Q: What surface of the target does this binder cover?

A: It covers a mostly helical surface, with some adjoining loops, on an HTH merR-type domain-containing protein from Bacillales. The binder is a 124-residue nanobody.

Q: Here are the sequences, each numbered sequentially rather than by an antibody scheme.

Target: MSNNKKYSIGEFSAKTGTSIRTLHYYDEIGLLKAEKQLSSGHRQYNDQDVLTLQKIVSFKFLGYSLEQIGKMMKESSFNSNLNDTLQKQKKAFEQKKEQIETTLNAINRTIELIADEGEVDSPVLMSLINSMQIEKDQRLWVEQHISKDVADQLFNKPKEELVALDKEFIQLSKEVKRLMGKSVQDPEVQELVDKHMKATFEFVGEEAIYAIQDLEDLEKERLENMFSSPYTKEEEEWLNQAMEYYMIQNGMYTPKVD

Starting binder: QVQLVETGGGLVQPGGSLRLSCAASGFTVSIFRMGWARQVPGKGLEWVSYIRLNGIIYYQSSVKGRFTISRDNAKSTVYLQMNSLKPEDTAVYYCARSFYIIWLRSGLGEIFYWGQGTQVTVSS

Co-folded model of the target and the binder:
Amino acid sequence: MSNNKKYSIGEFSAKTGTSIRTLHYYDEIGLLKAEKQLSSGHRQYNDQDVLTLQKIVSFKFLGYSLEQIGKMMKESSFNSNLNDTLQKQKKAFEQKKEQIETTLNAINRTIELIADEGEVDSPVLMSLINSMQIEKDQRLWVEQHISKDVADQLFNKPKEELVALDKEFIQLSKEVKRLMGKSVQDPEVQELVDKHMKATFEFVGEEAIYAIQDLEDLEKERLENMFSSPYTKEEEEWLNQAMEYYMIQNGMYTPKVD
Amino acid sequence: QVQLVETGGGLVQPGGSLRLSCAASGFTVSIFRMGWARQVPGKGLEWVSYIRLNGIIYYQSSVKGRFTISRDNAKSTVYLQMNSLKPEDTAVYYCARSFYIIWLRSGLGEIFYWGQGTQVTVSS
Repeated sequence: MSNNKKYSIGEFSAKTGTSIRTLHYYDEIGLLKAEKQLSSGHRQYNDQDVLTLQKIVSFKFLGYSLEQIGKMMKESSFNSNLNDTLQKQKKAFEQKKEQIETTLNAINRTIELIADEGEVDSPVLMSLINSMQIEKDQRLWVEQHISKDVADQLFNKPKEELVALDKEFIQLSKEVKRLMGKSVQDPEVQELVDKHMKATFEFVGEEAIYAIQDLEDLEKERLENMFSSPYTKEEEEWLNQAMEYYMIQNGMYTPKVD
Repeated sequence: QVQLVETGGGLVQPGGSLRLSCAASGFTVSIFRMGWARQVPGKGLEWVSYIRLNGIIYYQSSVKGRFTISRDNAKSTVYLQMNSLKPEDTAVYYCARSFYIIWLRSGLGEIFYWGQGTQVTVSS
């Protein structure tokens, strides 16, 4: 019943809906090998090949790579392992779904900010989007290295507080770019630094700030690498100098140079 | 009010020793990174040695084995014992307190407090 009919590659392509180019590739990589006619060298397929192709198409639909499909098709215990294979694939797609939802949430938050604040500088928008993208990784890092209570405090803030944080960051970033190049002693520059530090203390919280003080240097470097700064290197250097002056100006430091 | 007051600097011959003291007030010493920074003329500040909150100590490679930092939490005092002094150790030495902060969405910042400094001069 199953092996009397032979198909040319063109007939097989038409029957199965799979392009000739794809069938050539499957034969080339050994995923679905065609027999070759001795007299002509032309590819031939049979009814069993239809069933094999149906399996390939079905697993492609389920998101498996061709390499994975080839490996699965060769296993003698295919039916007994199918549930385990599908459970793994389910978890993989659940993770992808979560990533897509995180991305859509970040896009929606960004659209709302543009509507509320008007045109926002591109590096500032990219920093905000990066911050939203990495929030889950940052949360896990804080849970692992500090505590779950601190992570909940930092990352479970009400929507209104998160919106206020985003708007304040946009405003502070605008001020950095406007004031860049002025003397770090300028009162406007010092007011900017003061606002930036106070906003950070207000939204990060003291418990988290104290906890990072005792991290090892490698752990601090890893945490630092999670951020995507909206500032150029020149702006960062200028801000660091402005911060040094701010610390002196608060009356706690008076360096002497002879 | 936060204050850091350094004492113990001076002029010393190469190979000599000095002990710097830092009296801290207005804050709890044990909850900050405490240490010593120095400024060589024409250069910026650099850490010489510091003690982390957990007690782990850092030494700059050029002073390791010659300098010893210690902290007395009950007296709110940080010390730097400097032995085998070299002319390249000549600098203003500052008692320093540092505190790391997460800048709002931008990265880590460091809030640096330091005192008036004490001059250390190593020359023959």

How should I take what you say about them?

A: Every structure and every effect on binding here is computed, so treat each as a plausible guess rather than a measurement. Each variant is compared with the baseline, the best design up to that point.

Q: Suppose I drop the binder variant with W103->D and S106->A from the panel. Would I miss a better binder?

A: No, predicted binding declines. In CDR3, W103 rests against the target's H196, M197 and M243, while S106 only grazes the surface around the target's P230 and Y231. The variant cannot be placed reliably, so its contacts are unknown. Putting a charge where a ring meets methionines is a plausible cause, but this pair does not separate the two substitutions. Neither is kept.

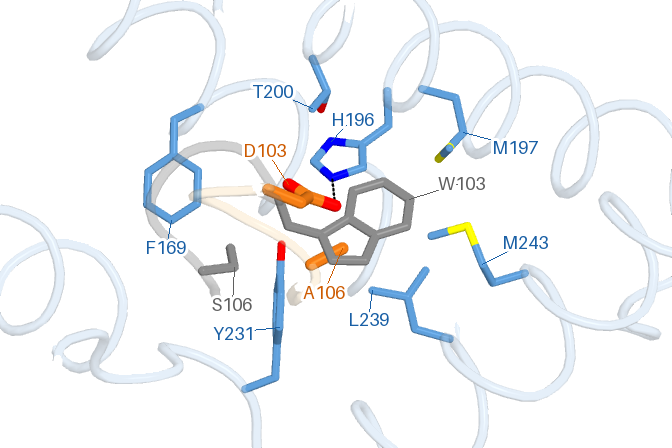
Binder W103->D and S106->A near target H196, M197, Y231 and M243, with old side chains gray, new ones orange and target residues blue. Throughout, dashed lines are the polar contacts of just the one model drawn; some don't hold up in repeat predictions, and the text doesn't count them.

Q: Is binding worse or better with I102->Y?

A: Worse, by the prediction. This CDR3 isoleucine fits against the target's V204, I212 and F227, and with tyrosine no dependable binding arrangement emerges. The hydrophobic patch may have no room for a larger ring with a polar tip. I102 stays.

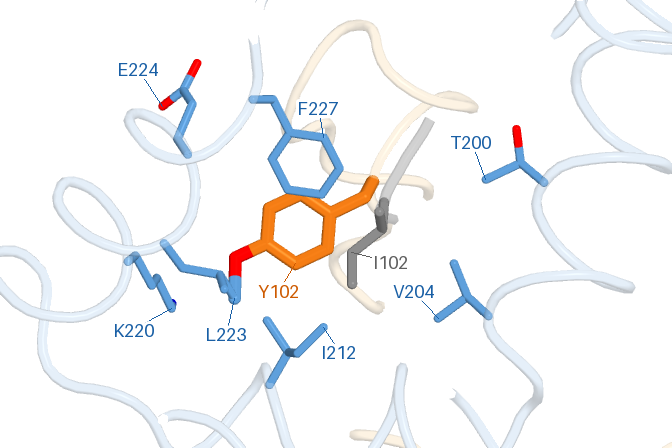
Binder I102->Y with target V204, I212 and F227.

Q: Are Y100->W and G109->T tolerated together without loss of affinity?

A: Yes, and predicted affinity even improves. Both lie in CDR3. Like the tyrosine, W100 makes a backbone hydrogen bond to the target's Q213 and lies against its K220, though it gives up packing with I212 and Q213. T109 reaches the target's N240, whereas glycine has no lasting contact, and the binder's L53 picks up the target's Y210. Neither substitution can take the credit alone, and both enter the baseline.

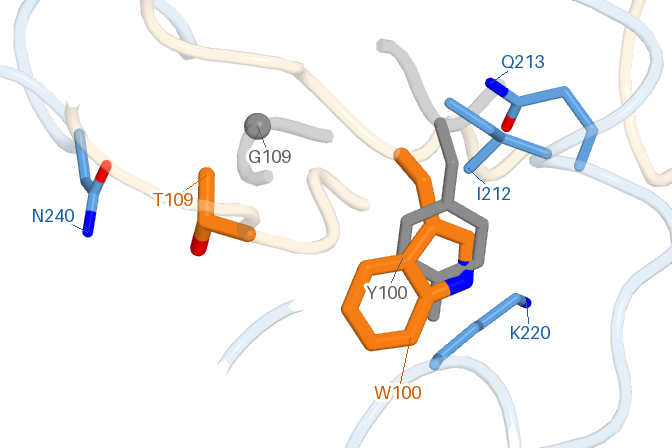
Binder Y100->W and G109->T with target I212, Q213, K220 and N240.

Q: If this baseline carried W103->D alone, would binding get stronger?

A: No, it is predicted to weaken greatly. Here the tryptophan sits against the target's H196, L239 and M243 and hydrogen-bonds to its N240. The aspartate variant has no trustworthy placement. This substitution is therefore damaging by itself, probably because a small charged group cannot replace a broad nonpolar face. W103 stays.

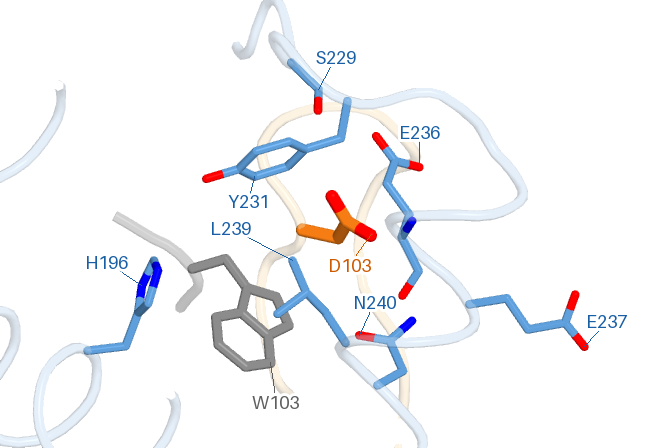
Binder W103->D, laid onto the earlier design's pose, with target H196, L239 and N240.

Q: Is binding enhanced by the I56->K variant?

A: Yes, the computed gain is large. Neither side chain at this CDR2 position holds a contact with the target. Elsewhere, binder R52 gains packing with target D214, binder R97 a hydrogen bond to the backbone of target G251, and binder I102 packing with target T200. Lysine may suit solvent or the target's acidic residues better, but no direct contact explains the gain. K56 joins the baseline.

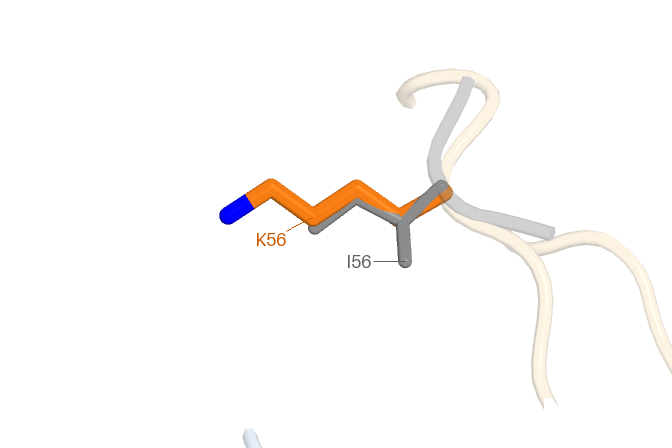
Binder I56->K, with no target residue close enough to draw.

Q: Can you help me understand how T109->S affects recognition of the target?

A: Predicted recognition is essentially the same. Threonine leans on the target's N240, while serine hydrogen-bonds to it, so one modest contact seems to replace another. The baseline keeps T109.

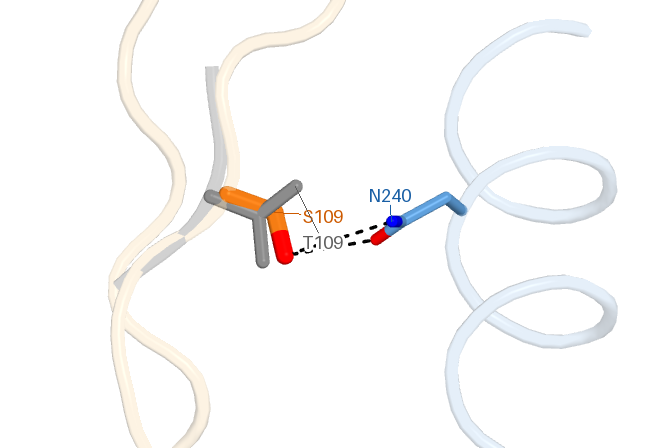
Binder T109->S beside target N240.

Q: Would dropping V29->I from the panel mean missing a better binder?

A: No, it is expected to bind about the same. Neither residue at this CDR1 position engages the target steadily. A salt bridge between binder R33 and target D217 disappears, with no evident net cost. V29 stays.

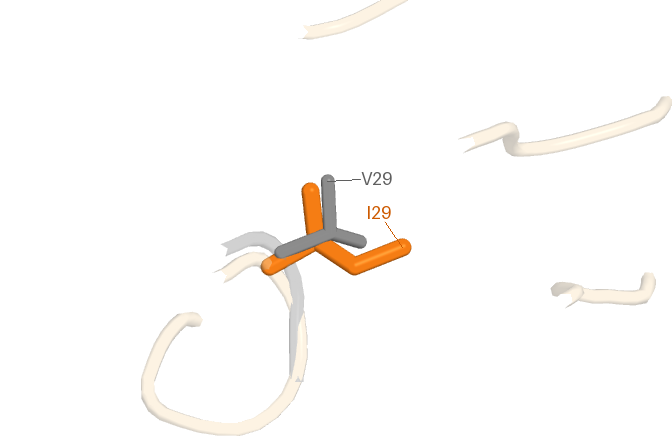
Binder V29->I, with no target residue within drawing range.

Q: Is binding worse or better with F112->T?

A: Better, as modelled. This CDR3 position makes no persistent target contact before or after. Binder L108 gains packing against target K220, while binder W103 loses its hydrogen bond to target N240. That exchange does not clearly explain the improvement. T112 is carried forward.

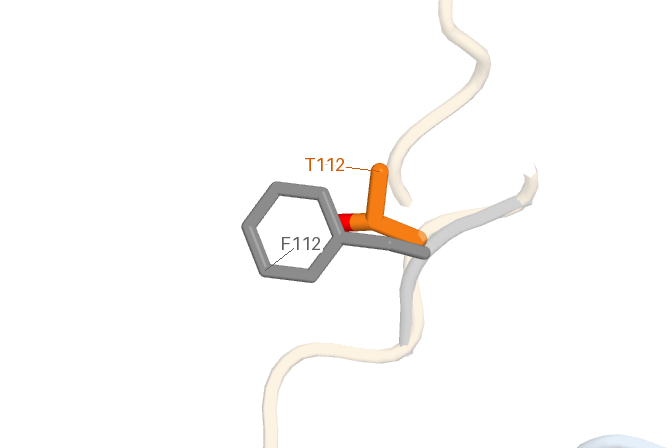
Binder F112->T, with no target residue near enough to show.

Q: Is W103->S tolerated without loss of affinity?

A: No, predicted affinity falls sharply. Tryptophan covers the target's H196, L239 and M243, whereas serine only brushes H196, T200 and M243. Its neighbours loosen too: binder I101 loses target M243 and M247, and binder I102 loses target T200. A new hydrogen bond from binder R105 to target S131 does not compensate. Since neutral serine fares badly as well as aspartate, the missing bulk probably matters beyond any effect of charge. The baseline stands.

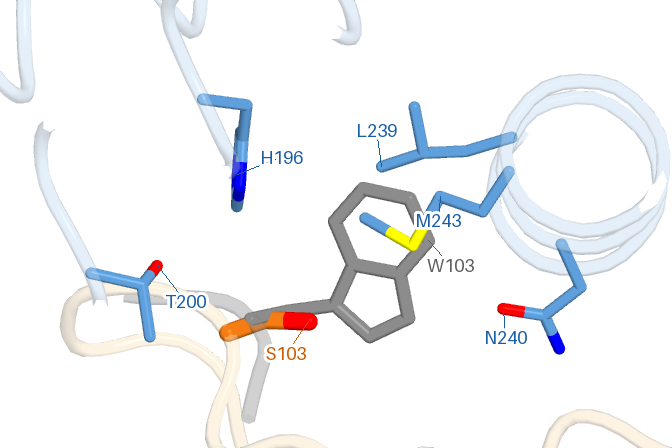
Binder W103->S with target H196, T200, L239 and M243.

Q: If the binder carried L104->F, would its binding get stronger?

A: No, it is expected to become much weaker. This CDR3 leucine nestles against the target's L165, F169 and F203. Phenylalanine keeps those partners and adds the target's E168, L172 and A199, plus a backbone hydrogen bond to T200. Binder W103 also regains its bond to target N240. However, the adjacent binder R105 loses its backbone hydrogen bond to target S127 and its packing with L128 and L165. The larger ring may gain its contacts by displacing that neighbour. L104 stays.

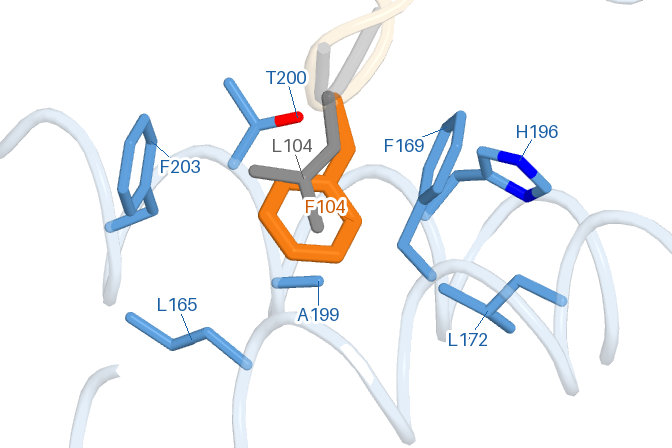
Binder L104->F among target L165, F169, L172, A199 and F203.

Q: Is binding enhanced by the R52->A variant?

A: No, modelled binding is greatly diminished. This CDR2 arginine lies along the target's D214 and forms a salt bridge with its E216, while alanine scarcely reaches D214. Binder F27 and R97 also lose target G251, although binder R105 gains a hydrogen bond to target S131. This acidic stretch appears to favor a long, positive side chain, and R52 is retained.

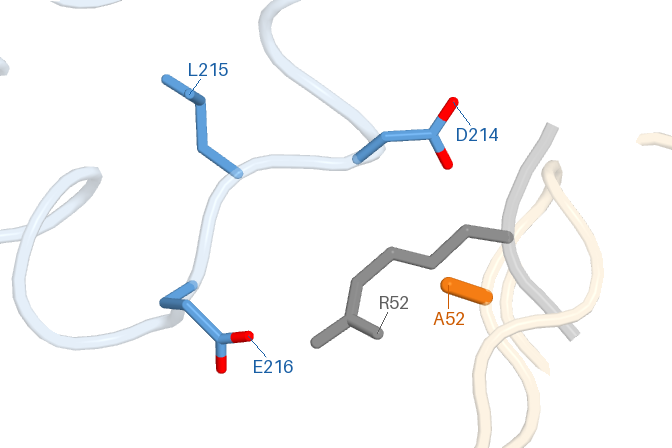
Binder R52->A beside target D214, L215 and E216.

Q: What does S106->D do to recognition of the target?

A: Predicted recognition suffers badly. In this baseline, serine tucks against the target's P230 and Y231. Aspartate keeps both and adds the target's F169. Binder I102 loses packing with target T200, and binder R105 loses its backbone bond to target S127. New contacts from binder W100 to target Q213 and binder R105 to target S131 do not offset this. A larger, charged group probably sits poorly among these rings. S106 stays.

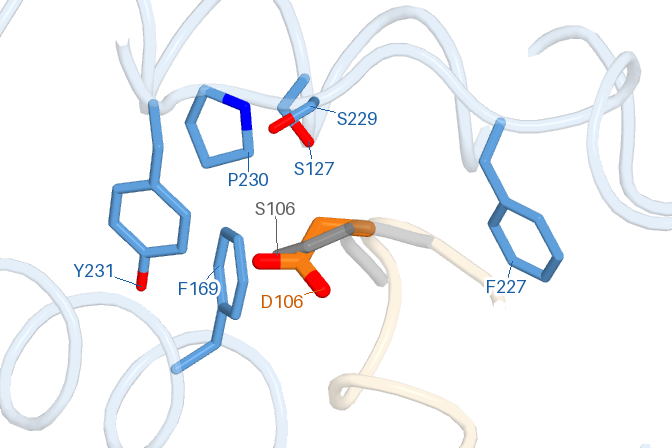
Binder S106->D with target S127, F169, P230 and Y231.

Q: If I leave L53->E off the panel, do I miss a better binder?

A: No, computed binding declines steeply. This CDR2 leucine presses against the target's Y210 and Q213 and makes a backbone hydrogen bond to its D214. Glutamate merely skims Q213, and binder V2, F27 and I31 lose contacts with target I248, G251 and Y210, respectively. Binder N54 and W103 gain hydrogen bonds, but binder R52 ends up near the like charge of target K220. Glutamate likely sacrifices nonpolar packing while adding negative charge beside an acidic stretch. L53 stays.

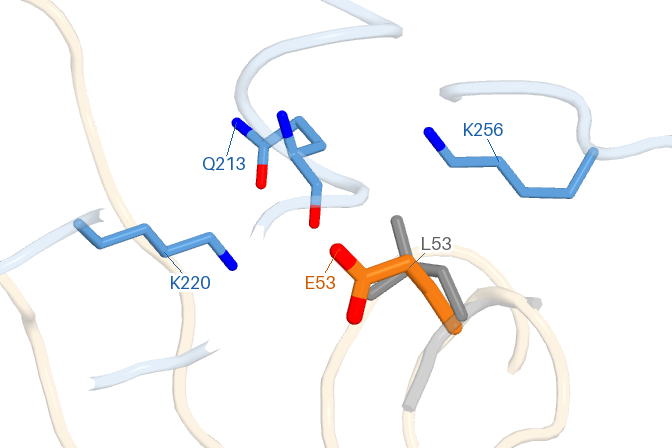
Binder L53->E, with the old binder laid onto the new pose, near target Q213, K220 and K256.

Q: Is binding worse or better with F99->Y?

A: Far worse, according to the prediction. This CDR3 phenylalanine contacts the target's I209, Y210, Q213, M247 and M252, and tyrosine retains only Q213 and M247. Binder I31, L108 and I111 also lose some packing, although binder W103 regains its bond to target N240. The added hydroxyl is presumably hard to accommodate in this largely hydrophobic site. F99 stays.

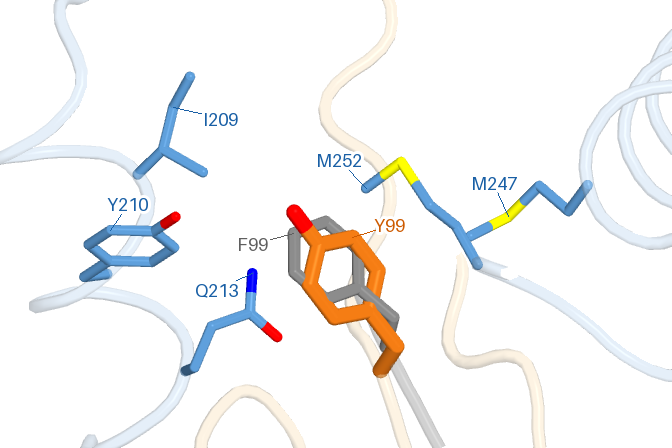
Binder F99->Y among target I209, Y210, Q213, M247 and M252.

Q: Which design ranks highest overall?

A: The one carrying I56->K, Y100->W, G109->T and F112->T. It is predicted to bind far better than the start, and its interface is modelled with confidence.

Its sequence: QVQLVETGGGLVQPGGSLRLSCAASGFTVSIFRMGWARQVPGKGLEWVSYIRLNGKIYYQSSVKGRFTISRDNAKSTVYLQMNSLKPEDTAVYYCARSFWIIWLRSGLTEITYWGQGTQVTVSS

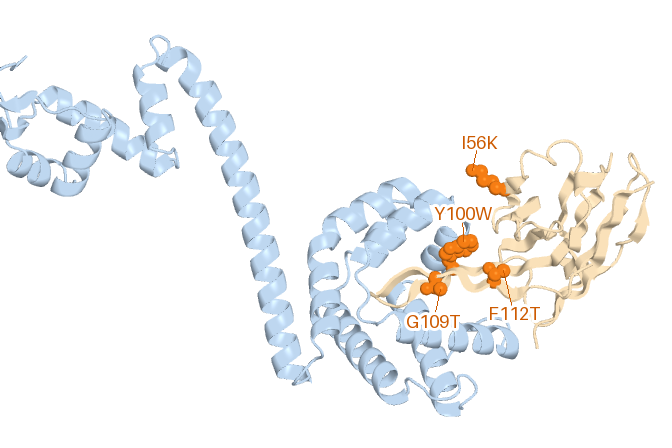
The whole final complex, with the target pale blue, the binder pale orange and the side chains that differ from the start as orange spheres.

Q: So what does this target want from a binder?

A: The predictions favor a closely fitted hydrophobic CDR3. That means phenylalanine at 99 against the target's I209, Y210 and M247, isoleucine at 102 against its V204 and I212, tryptophan at 103 over its H196, L239 and M243, and leucine at 104 against its L165, F169 and F203. Small, neutral serine suits binder position 106. In CDR2, they favor arginine at 52 for the target's acidic D214 and E216, and leucine at 53 for its Y210 and Q213.

The predicted gains come around that core, from binder W100 and T109 as a pair, and from the polar K56 and T112, which make no steady target contact. The predictions argue against shrinking binder R52 or W103, placing acids at 53, 103 or 106, or enlarging 99, 102 or 104, even when the bigger side chain touches more of the target.